Swapping residues in an antibody against a racemase family protein

The target was an aspartate/glutamate racemase family protein from Enterobacteriaceae, possibly a single domain of it.

Target sequence: MKKLGLIGGTGPESTLLYYRKFVYEANKRIGDTFFPSLTIESINVYDVLAMCGREDYEALTKYLAKAVGNLVAAGAEVVALTGNTPHIVFNELQSCTTVPLTCSPLISTPRC

Starting antibody Fv, numbered sequentially along each chain: VH: QVKLQQSGAEFVKAGASVKLSCKTSGYDADYIFLHWVKQSPGQGLEWIGEIYIDSDYRNYNQKFKGKATLTVDKSSSTAYMHLNSLTSEDSAVYYCTSGLFVSDSWGQGTTVTVSS VL: DIELTQSPLSLPVSLGDQASISCTSSQSLLSYNGNNYLHWYLQKPGQSPKLLIYTASYRYSGVPDRFSGSGSGTDFTLKISRVEAADLGIYFCSQILGGQLTFGGGTKLEIK

Computed backbone of the complex, before any changes:
């Protein structure tokens, strides 16, 4: 299993839901004594909302790219975004790095 | 906006090594996934690898493992590519680029000419 | 590796002509989120490549609307509705999925 990095804090409740779902689904699939390795880069949702509010999607993409960089430095091999708002720039973010990105299953935006 | 300034042309003998530089500047330079790309006459563009400026993260094209080594000096905001054991097939223009949506910034290219 | 094959390799045109350039991928570039991660660049003589189209069909900032991208899965097309002198150069498709950045072989758009 590839090590998961999670961009969280976007908001905090969605991060908790993703964490719970991920670890228990992996436990259910793999075995009763298995919890997966995971790292979380918790960012400030209010920074994300401010960038979206002024429609500065270049700044938002760069902000999230830093979070991806921090996660891969901690050993993440795949990175998931949480919260609807970061997913606005999912295509832009995936297009700037070879790090595999994935959507949270709790997201229903057109870009994810 | 990120600006990428590459080092000047290199004229080197086969068997030697060369170290190319790509200096980053601008407010956003500390969160760049930086790519290196080779352009040979008649071969188009080949990706060499990716480095994250602020970490040990590296991802190489398998073809260039052992040929190219990517490093960064954070104190000078400069990325480097070391090419070893040069042959005439290494003669090319080498670009650094910040990739899509980080201002789509490309360096001006560095020409490397390898002589026998 | 994901291979990209461009056709034609050389495309002679008269100014004002419509031009069409094909890019075929060895693997699907359609992600689970419904997006196709194929990108188009133009390299003018003596210049670095510049982004034209991202995610198959989205024009990058400042790109004229006479440029359009289309396609899905493995087959993609770039169209120029009326070629201008500024459009001459080499066109590359690219993709970044599968852990590597790869490029098509290029299509030279030149005066007939």
């Amino acid at each position: 299993m590839k090590k998961l990095g999670l961009i969280g804090g976007t908001g905090p409740e969605s991060t908790l839901l993703y964490y719970r779902k991920f670890v228990y689904e992996a436990n259910k699939r793999i075995g009763d004594t298995f919890f997966p390795s995971l790292t979380i880069e918790s960012i400030n949702v209010y920074d994300v909302l401010a960038m979206c509010g002024r429609e500065d999607y270049e700044a938002l993409t760069k902000y999230l790219a830093k979070a991806v960089g921090n996660l891969v430095a901690a050993g993440a091999e795949v990175v998931a975004l949480t919260g609807n708002t970061p997913h606005i720039v999912f295509n832009e973010l995936q297009s700037c790095t070879t790090v595999p990105l994935t959507c949270s299953p709790l997201i229903s935006t057109p870009r994810c | 906006q990120v600006k990428l300034q590459q080092s000047g042309a290199e004229f080197v003998k086969a068997g030697a090594s060369v170290k190319l530089s790509c200096k980053t500047s601008g407010y956003d330079a500390d969160y760049i996934f930086l790519h290196w790309v080779k352009q040979s006459p008649g071969q188009g563009l080949e990706w060499i690898g990716e480095i994250y400026i602020d970490s040990d993260y590296r991802n190489y094209n398998q073809k260039f493992k052992g040929k190219a080594t990517l490093t960064v000096d954070k104190s000078s905001s400069t990325a480097y590519m070391h090419l070893n054991s040069l042959t005439s097939e290494d003669s090319a223009v080498y670009y650094c680029t910040s990739g899509l949506f980080v201002s789509d910034s490309w360096g001006q290219g560095t020409t490397v000419t390898v002589s026998s | 590796d994901i291979e990209l094959t461009q056709s034609p390799l050389s495309l002679p045109v008269s100014l004002g002509d419509q031009a069409s350039i094909s890019c075929t991928s060895s693997q699907s570039l359609l992600s689970y989120n419904g997006n196709n991660y194929l990108h188009w660049y133009l390299q003018k003589p003596g210049q670095s490549p510049k982004l034209l189209i991202y995610t198959a069909s989205y024009r990058y900032s400042g790109v004229p609307d006479r440029f359009s991208g289309s396609g899905s899965g493995t087959d993609f097309t770039l169209k120029i509705s009326r070629v201008e002198a500024a459009d001459l150069g080499i066109y590359f498709c690219s993709q970044i999925l599968g852990g590597q950045l790869t490029f098509g072989g290029g299509t030279k758009l030149e005066i007939k």

Every structure and binding outcome here came from computation, not experiment.

The first variant, VH Y52F + S55N + G99L, improved predicted binding. In CDR-H2, VH Tyr52 had rested against target Gly69, whereas phenylalanine also reached Ala65 and Lys66 on the same helix. VH Asn55 traded serine's contact with target Ala73 for a hydrogen bond to the Gly69 backbone, and VH Leu99 in CDR-H3 just grazed target Ser95 and Cys96. Broader coverage of the helix may have helped, though no swap could be credited alone. All three were carried forward in the incumbent, the best design so far.

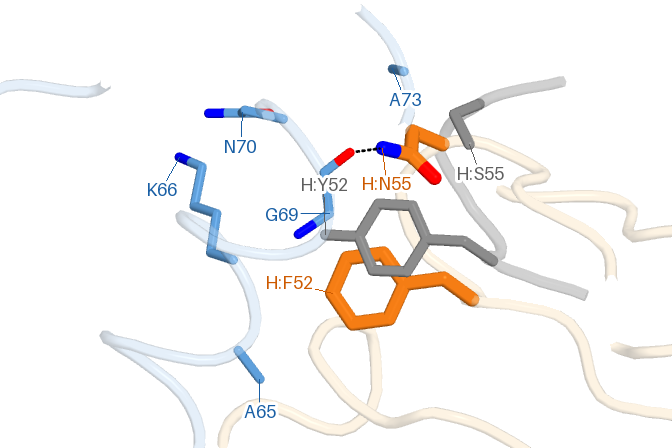
VH Y52F and S55N beside target Ala65, Lys66, Gly69 and Ala73, with old side chains gray, new ones orange and target residues blue. Dashes in these pictures mark polar contacts in a single prediction; a bond that most other predictions lack is treated as absent in the text.

VL N33Y + Y58T + L101S reduced predicted binding. The new VL Tyr33 in CDR-L1 lay against target Cys103 and Cys112 instead of Arg111, while neighbouring VL Tyr32 lost its hydrogen bond to target Thr102. The other swapped positions made little or no contact either way. The larger ring may have crowded its loop.

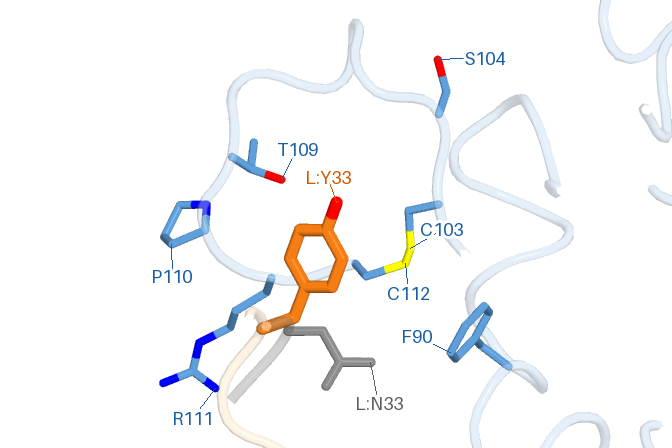
VL N33Y with target Cys103, Arg111 and Cys112.

With VH V102R + VL N35D + I96N, predicted binding was essentially unchanged, so the incumbent stayed. VH Arg102 kept its backbone hydrogen bond to target Glu92 and touched Tyr57 instead of Glu58. VL Asp35 still bonded to target Asn91. In CDR-L3, VL Asn96 exchanged isoleucine's packing against target Thr97 and Thr98 for hydrogen bonds to the Gln94 and Thr97 backbones. Gains and losses may have cancelled.

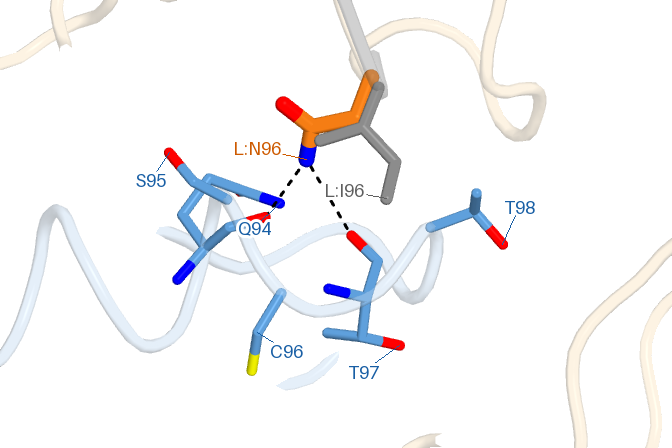
VL I96N with target residues Gln94 through Thr98.

The predicted effect of VH F52K + Y57S + S103A was strongly negative, and the complex could not be modelled reliably. In the incumbent, VH Phe52 covered the helix and VH Tyr57 leaned against target Val72 and Val99, while VH Ser103 was marginal. Removing both rings probably took away much of CDR-H2's hydrophobic contact.

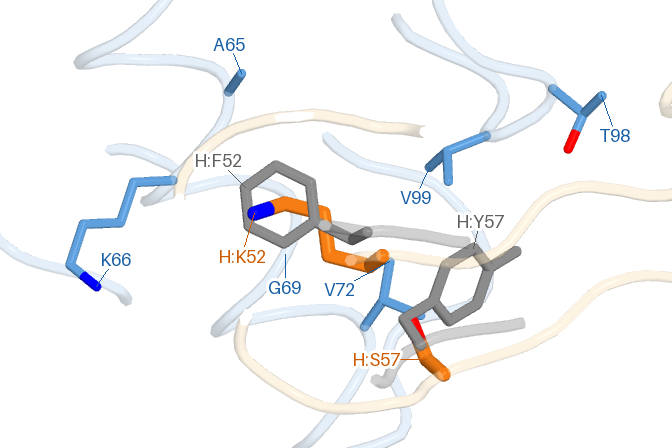
VH F52K and Y57S with target Ala65, Lys66, Gly69, Val72 and Val99.

VH F52K alone was also predicted to diminish binding sharply. Lysine retained the contact with target Gly69 but gave up Ala65 and Lys66. A flexible, charged chain is probably a poor substitute for a flat ring on this helix, especially near the target's own positive Lys66. This swap could by itself account for a large loss in the previous variant.

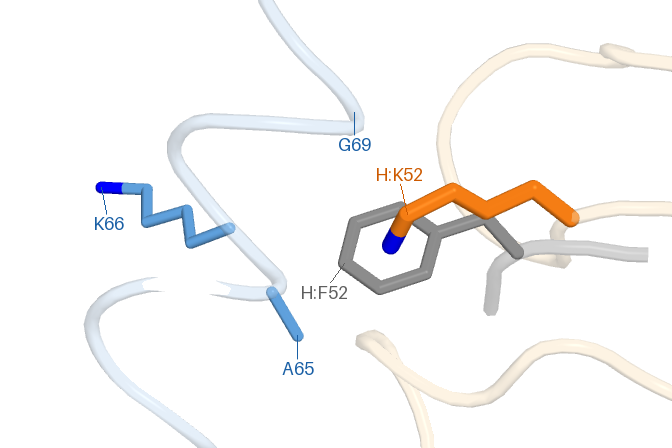
VH F52K with target Ala65, Lys66 and Gly69.

VL G99L had a negative predicted effect. The CDR-L3 glycine had only brushed target Thr98, whereas leucine touched Pro100 and allowed a hydrogen bond between its backbone and that of Thr98. Elsewhere, however, VH Phe33 lost target Cys96 and VH Phe101 lost Glu92. The added bulk may have shifted the antibody, gaining local contacts at the expense of central ones.

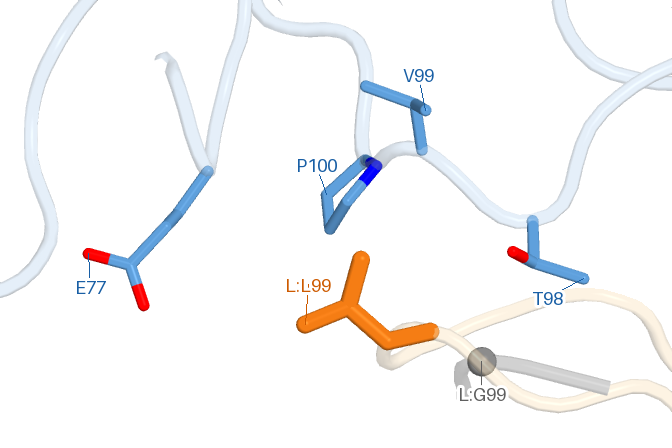
VL G99L with target Thr98, Val99 and Pro100.

Predicted binding fell steeply for VH S98K + V102I + VL L101P, leaving no trustworthy model of the complex. VH Ser98 and VL Leu101 had been on the fringe of target Cys96 and Thr98, respectively, while VH Val102 had touched Glu58 and Glu92. A long lysine or a rigid proline could have distorted the CDR3 loops, but the contacts did not identify a cause.

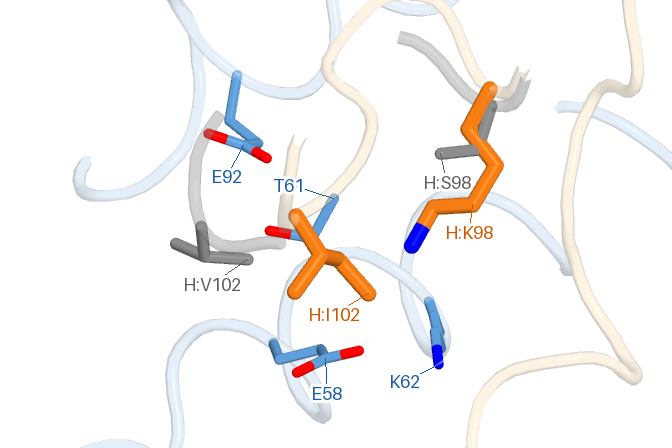
VH V102I and S98K laid onto the incumbent's pose, with target Glu58, Thr61, Lys62 and Glu92.

VH E50K + F52L + VL N35Q greatly reduced predicted binding too, and its placement on the target was uncertain. VH Glu50 had hydrogen-bonded to target Thr97 and Thr98, including the Thr98 backbone, and lysine cannot accept hydrogen bonds as a carboxylate does. That made it a plausible culprit, but the variant also removed the VH Phe52 ring and lengthened VL Asn35, a partner of target Asn91.

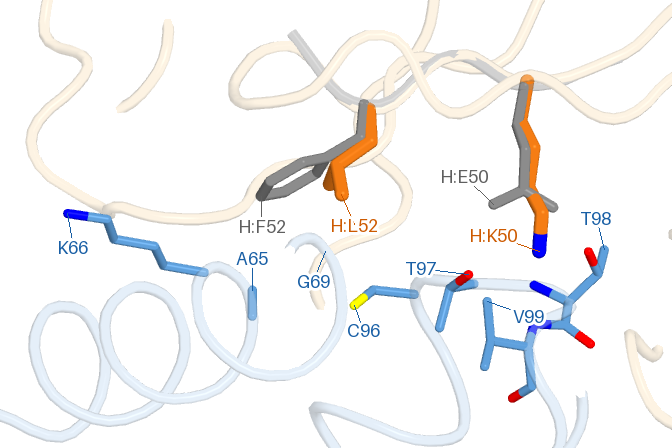
VH E50K and F52L laid onto the incumbent's pose, with target Ala65, Lys66, Gly69, Thr97 and Thr98.

For VH Y27M + N59Q + VL L101I, the predicted effect was negative. The backbone hydrogen bond from VH position 27 to target Lys62 disappeared, and VH Gln59 lost the bond that asparagine had made to target Thr98. VL Ile101 settled closer to Thr98, apparently without compensating. Glutamine has the same amide as asparagine, but its extra length may have misplaced it.

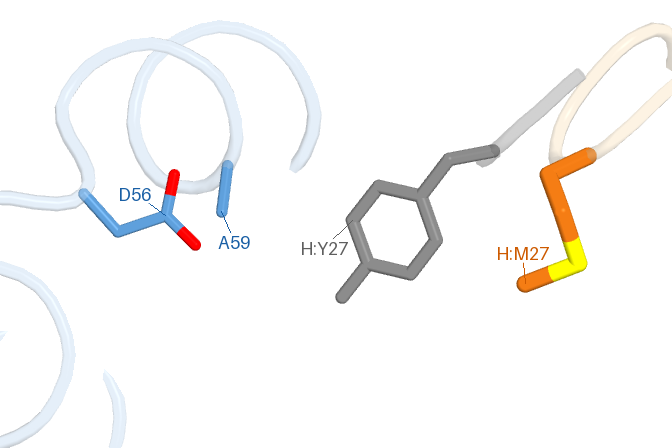
VH Y27M with target Asp56 and Ala59.

VH I53M + S103D + VL Y32S left predicted binding about where it was and was not kept. VH position 53 stayed out of contact, and VH Asp103 pressed against the like-charged target Glu58. VL Ser32 lost tyrosine's hydrogen bonds to target Thr102 and the Cys103 backbone. That so little changed suggested these bonds were dispensable.

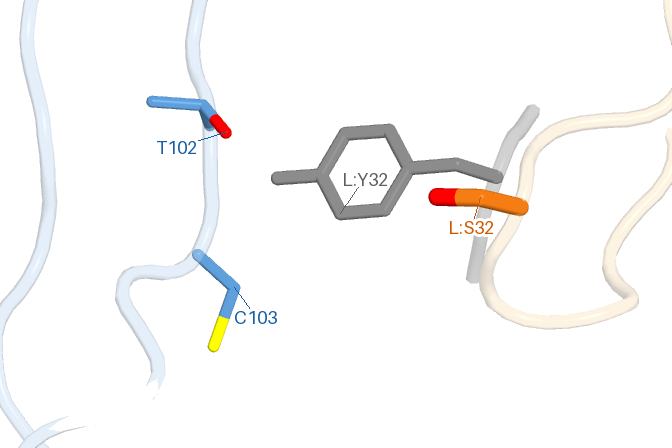
VL Y32S with target Thr102 and Cys103.

VL Y37F + I96N was predicted to diminish binding. Without its hydroxyl, VL Phe37 could no longer hydrogen-bond to target Asn91, although the ring lay against Phe90, Asn91 and Gln94. VL Asn96 again traded packing for bonds to the target backbone. It had been tolerated in an earlier combination, which cast suspicion on the missing hydroxyl without isolating it.

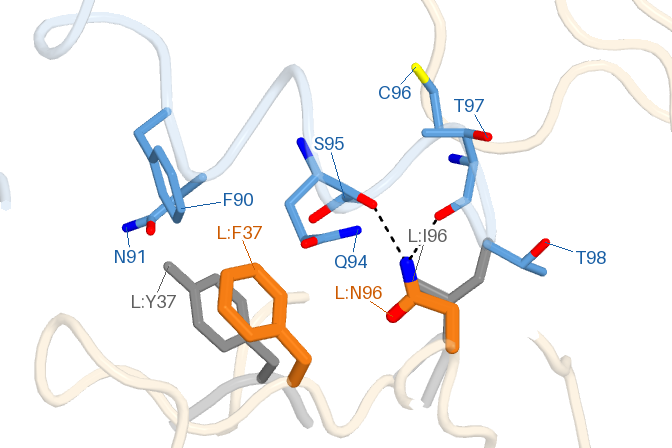
VL I96N and Y37F with target Phe90, Asn91, Gln94, Thr97 and Thr98.

A large drop in predicted binding followed VH D28N + F52Y + N59G, with no dependable binding geometry. The swaps removed a negative charge beside target Lys62, restored the original tyrosine over the helix and deleted the amide that bonded to target Thr98. Since the starting design had docked with VH Tyr52, that reversion alone seemed an unlikely explanation.

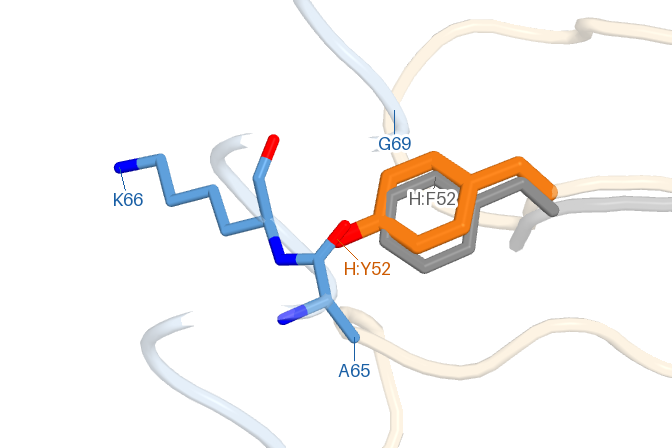
VH F52Y with target Ala65, Lys66 and Gly69.

VH F33L severely reduced predicted binding, and no convincing complex emerged. In CDR-H1, VH Phe33 had spanned target Val68, Cys96 and Thr97, where two helices and a loop come together. Leucine is also hydrophobic, so the loss suggested that this spot needed the ring's size and flat shape.

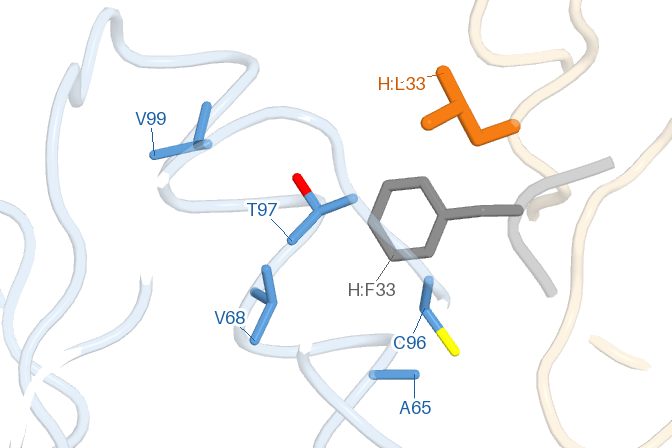
VH F33L with target Val68, Cys96 and Thr97.

VH S103D + VL I96N had a strongly negative predicted effect. VH Asp103 made no lasting contact, and VL Asn96 bonded only to the target Gln94 backbone, with isoleucine's packing gone. Each swap had appeared in a neutral variant, so their effects seemed to depend on context. The contacts did not fully explain the size of the drop.

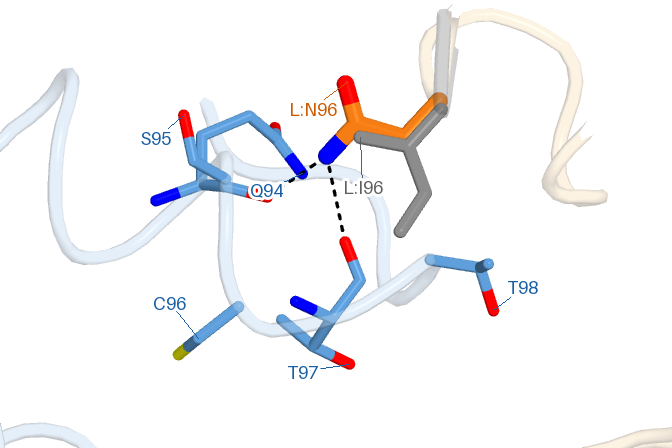
VL I96N with target residues Gln94 through Thr98.

Predicted binding held roughly steady with VH H35Q + VL N35E, and the incumbent remained. VH Gln35 reproduced histidine's hydrogen bond to the target Cys96 backbone, while VL Glu35 preserved the bond to target Asn91. Both sites appeared to tolerate another polar side chain that could reach the same partner.

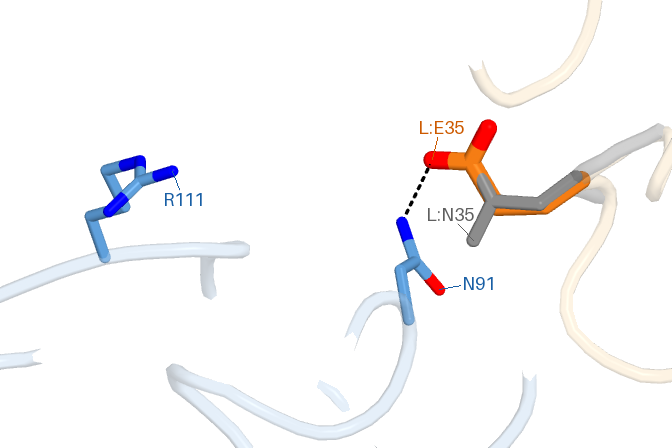
VL N35E with target Asn91 and Arg111.

VH F101I was predicted to boost binding and became the incumbent. Like phenylalanine, this CDR-H3 isoleucine sat against target Glu92 and Ser95, yet the backbone hydrogen bonds from VH positions 101 and 102 to Glu92 were lost. The contacts therefore did not explain the gain, though a compact, branched side chain may have fitted the helix more comfortably.

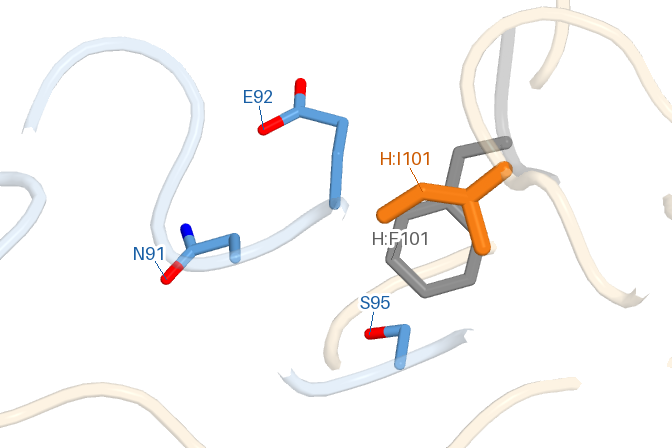
VH F101I with target Asn91, Glu92 and Ser95.

VH F33S + N59M cut predicted binding heavily. VH Ser33 hydrogen-bonded to the target Cys96 backbone but gave up the ring's packing against Val68, Cys96, Thr97 and Val99. VH Met59 could not maintain the bond to target Thr98, and VH Phe52 slipped off Ala65 and Lys66. The result fitted the earlier sign that VH position 33 needed its ring, although the methionine may have contributed.

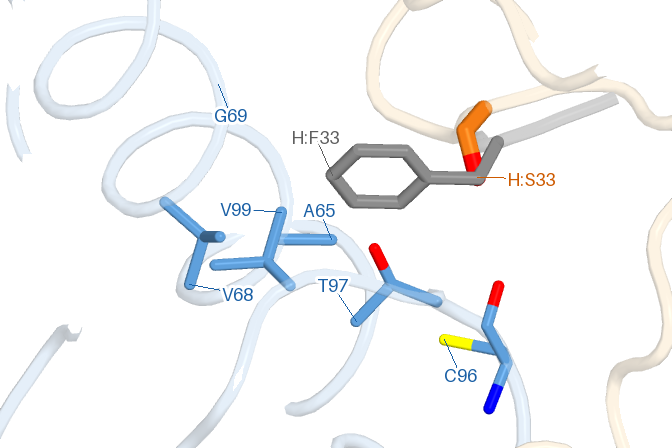
VH F33S with target Val68, Cys96, Thr97 and Val99.

VH V102R + VL Y32S improved predicted binding, and both swaps were kept. Where valine had touched target Tyr57 and Glu58, VH Arg102 lay against Ile88 and Glu92, and backbone hydrogen bonds to Glu92 returned at VH positions 101 and 102. VL Ser32 again let go of target Thr102 and Cys103. Arginine's positive charge may have suited this acidic area, although no salt bridge was seen. Both swaps had appeared in neutral variants, so the benefit may have depended on their pairing or on VH Ile101.

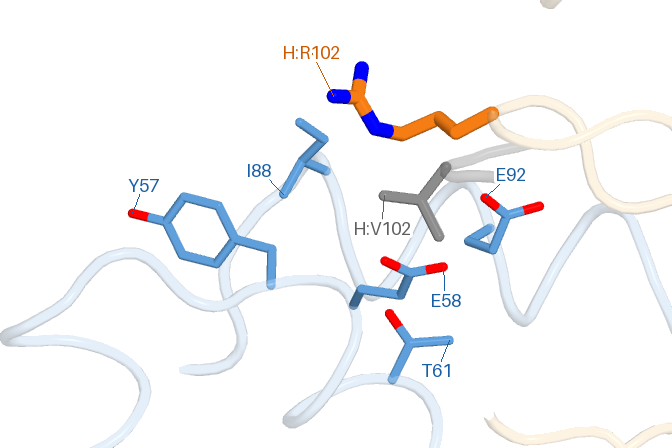
VH V102R with target Tyr57, Glu58, Ile88 and Glu92.

That variant was the best overall. It carried VH Y52F + S55N + G99L + F101I + V102R + VL Y32S, had a confidently modelled interface and was predicted to bind far better than the starting design.

Final sequences: VH: QVKLQQSGAEFVKAGASVKLSCKTSGYDADYIFLHWVKQSPGQGLEWIGEIFIDNDYRNYNQKFKGKATLTVDKSSSTAYMHLNSLTSEDSAVYYCTSLLIRSDSWGQGTTVTVSS VL: DIELTQSPLSLPVSLGDQASISCTSSQSLLSSNGNNYLHWYLQKPGQSPKLLIYTASYRYSGVPDRFSGSGSGTDFTLKISRVEAADLGIYFCSQILGGQLTFGGGTKLEIK

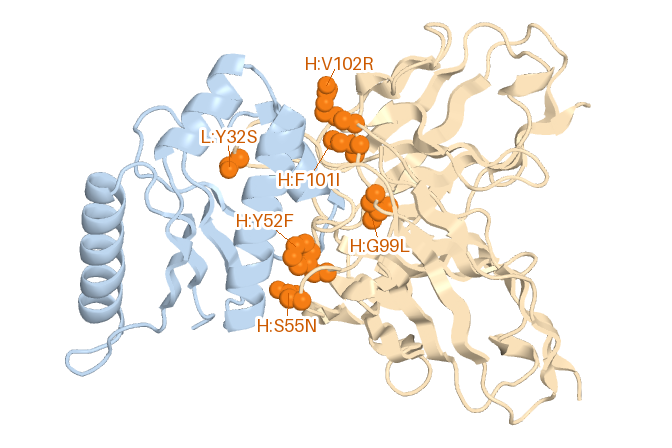
The whole final complex, with the target pale blue, the antibody pale orange and side chains that differ from the start as orange spheres.

For this target, the predictions favor aromatic rings at VH Phe33, against target Cys96 and Thr97, and at VH Phe52, over Gly69. Single swaps supported both. They also favor isoleucine over phenylalanine at VH position 101, against the helix bearing target Asn91, Glu92 and Ser95. VH Leu99 and Arg102 joined it there, and VH Asn55 bonded to the target Gly69 backbone, but these were only tested in combinations.

Around that core, the models favor keeping well-placed polar groups: VH Glu50 and Asn59 for target Thr97 and Thr98, VH His35 or glutamine for the Cys96 backbone, and VL Tyr37 and a hydrogen-bonding residue at VL position 35 for Asn91. VH Asp28 and Asp54 offered negative charges to target Lys62 and Lys66, while VH Tyr57 and VL Ile96 supplied packing along the Thr97 to Val99 loop. The contacts of VL Tyr32 appeared expendable.

The predictions argue against shrinking VH Phe33, putting lysine at VH position 52 or replacing VL Gly99 with a bulky leucine. More tentatively, they disfavor reversing the charge of VH Glu50, replacing VH Asn59 or trading VL Ile96 for asparagine.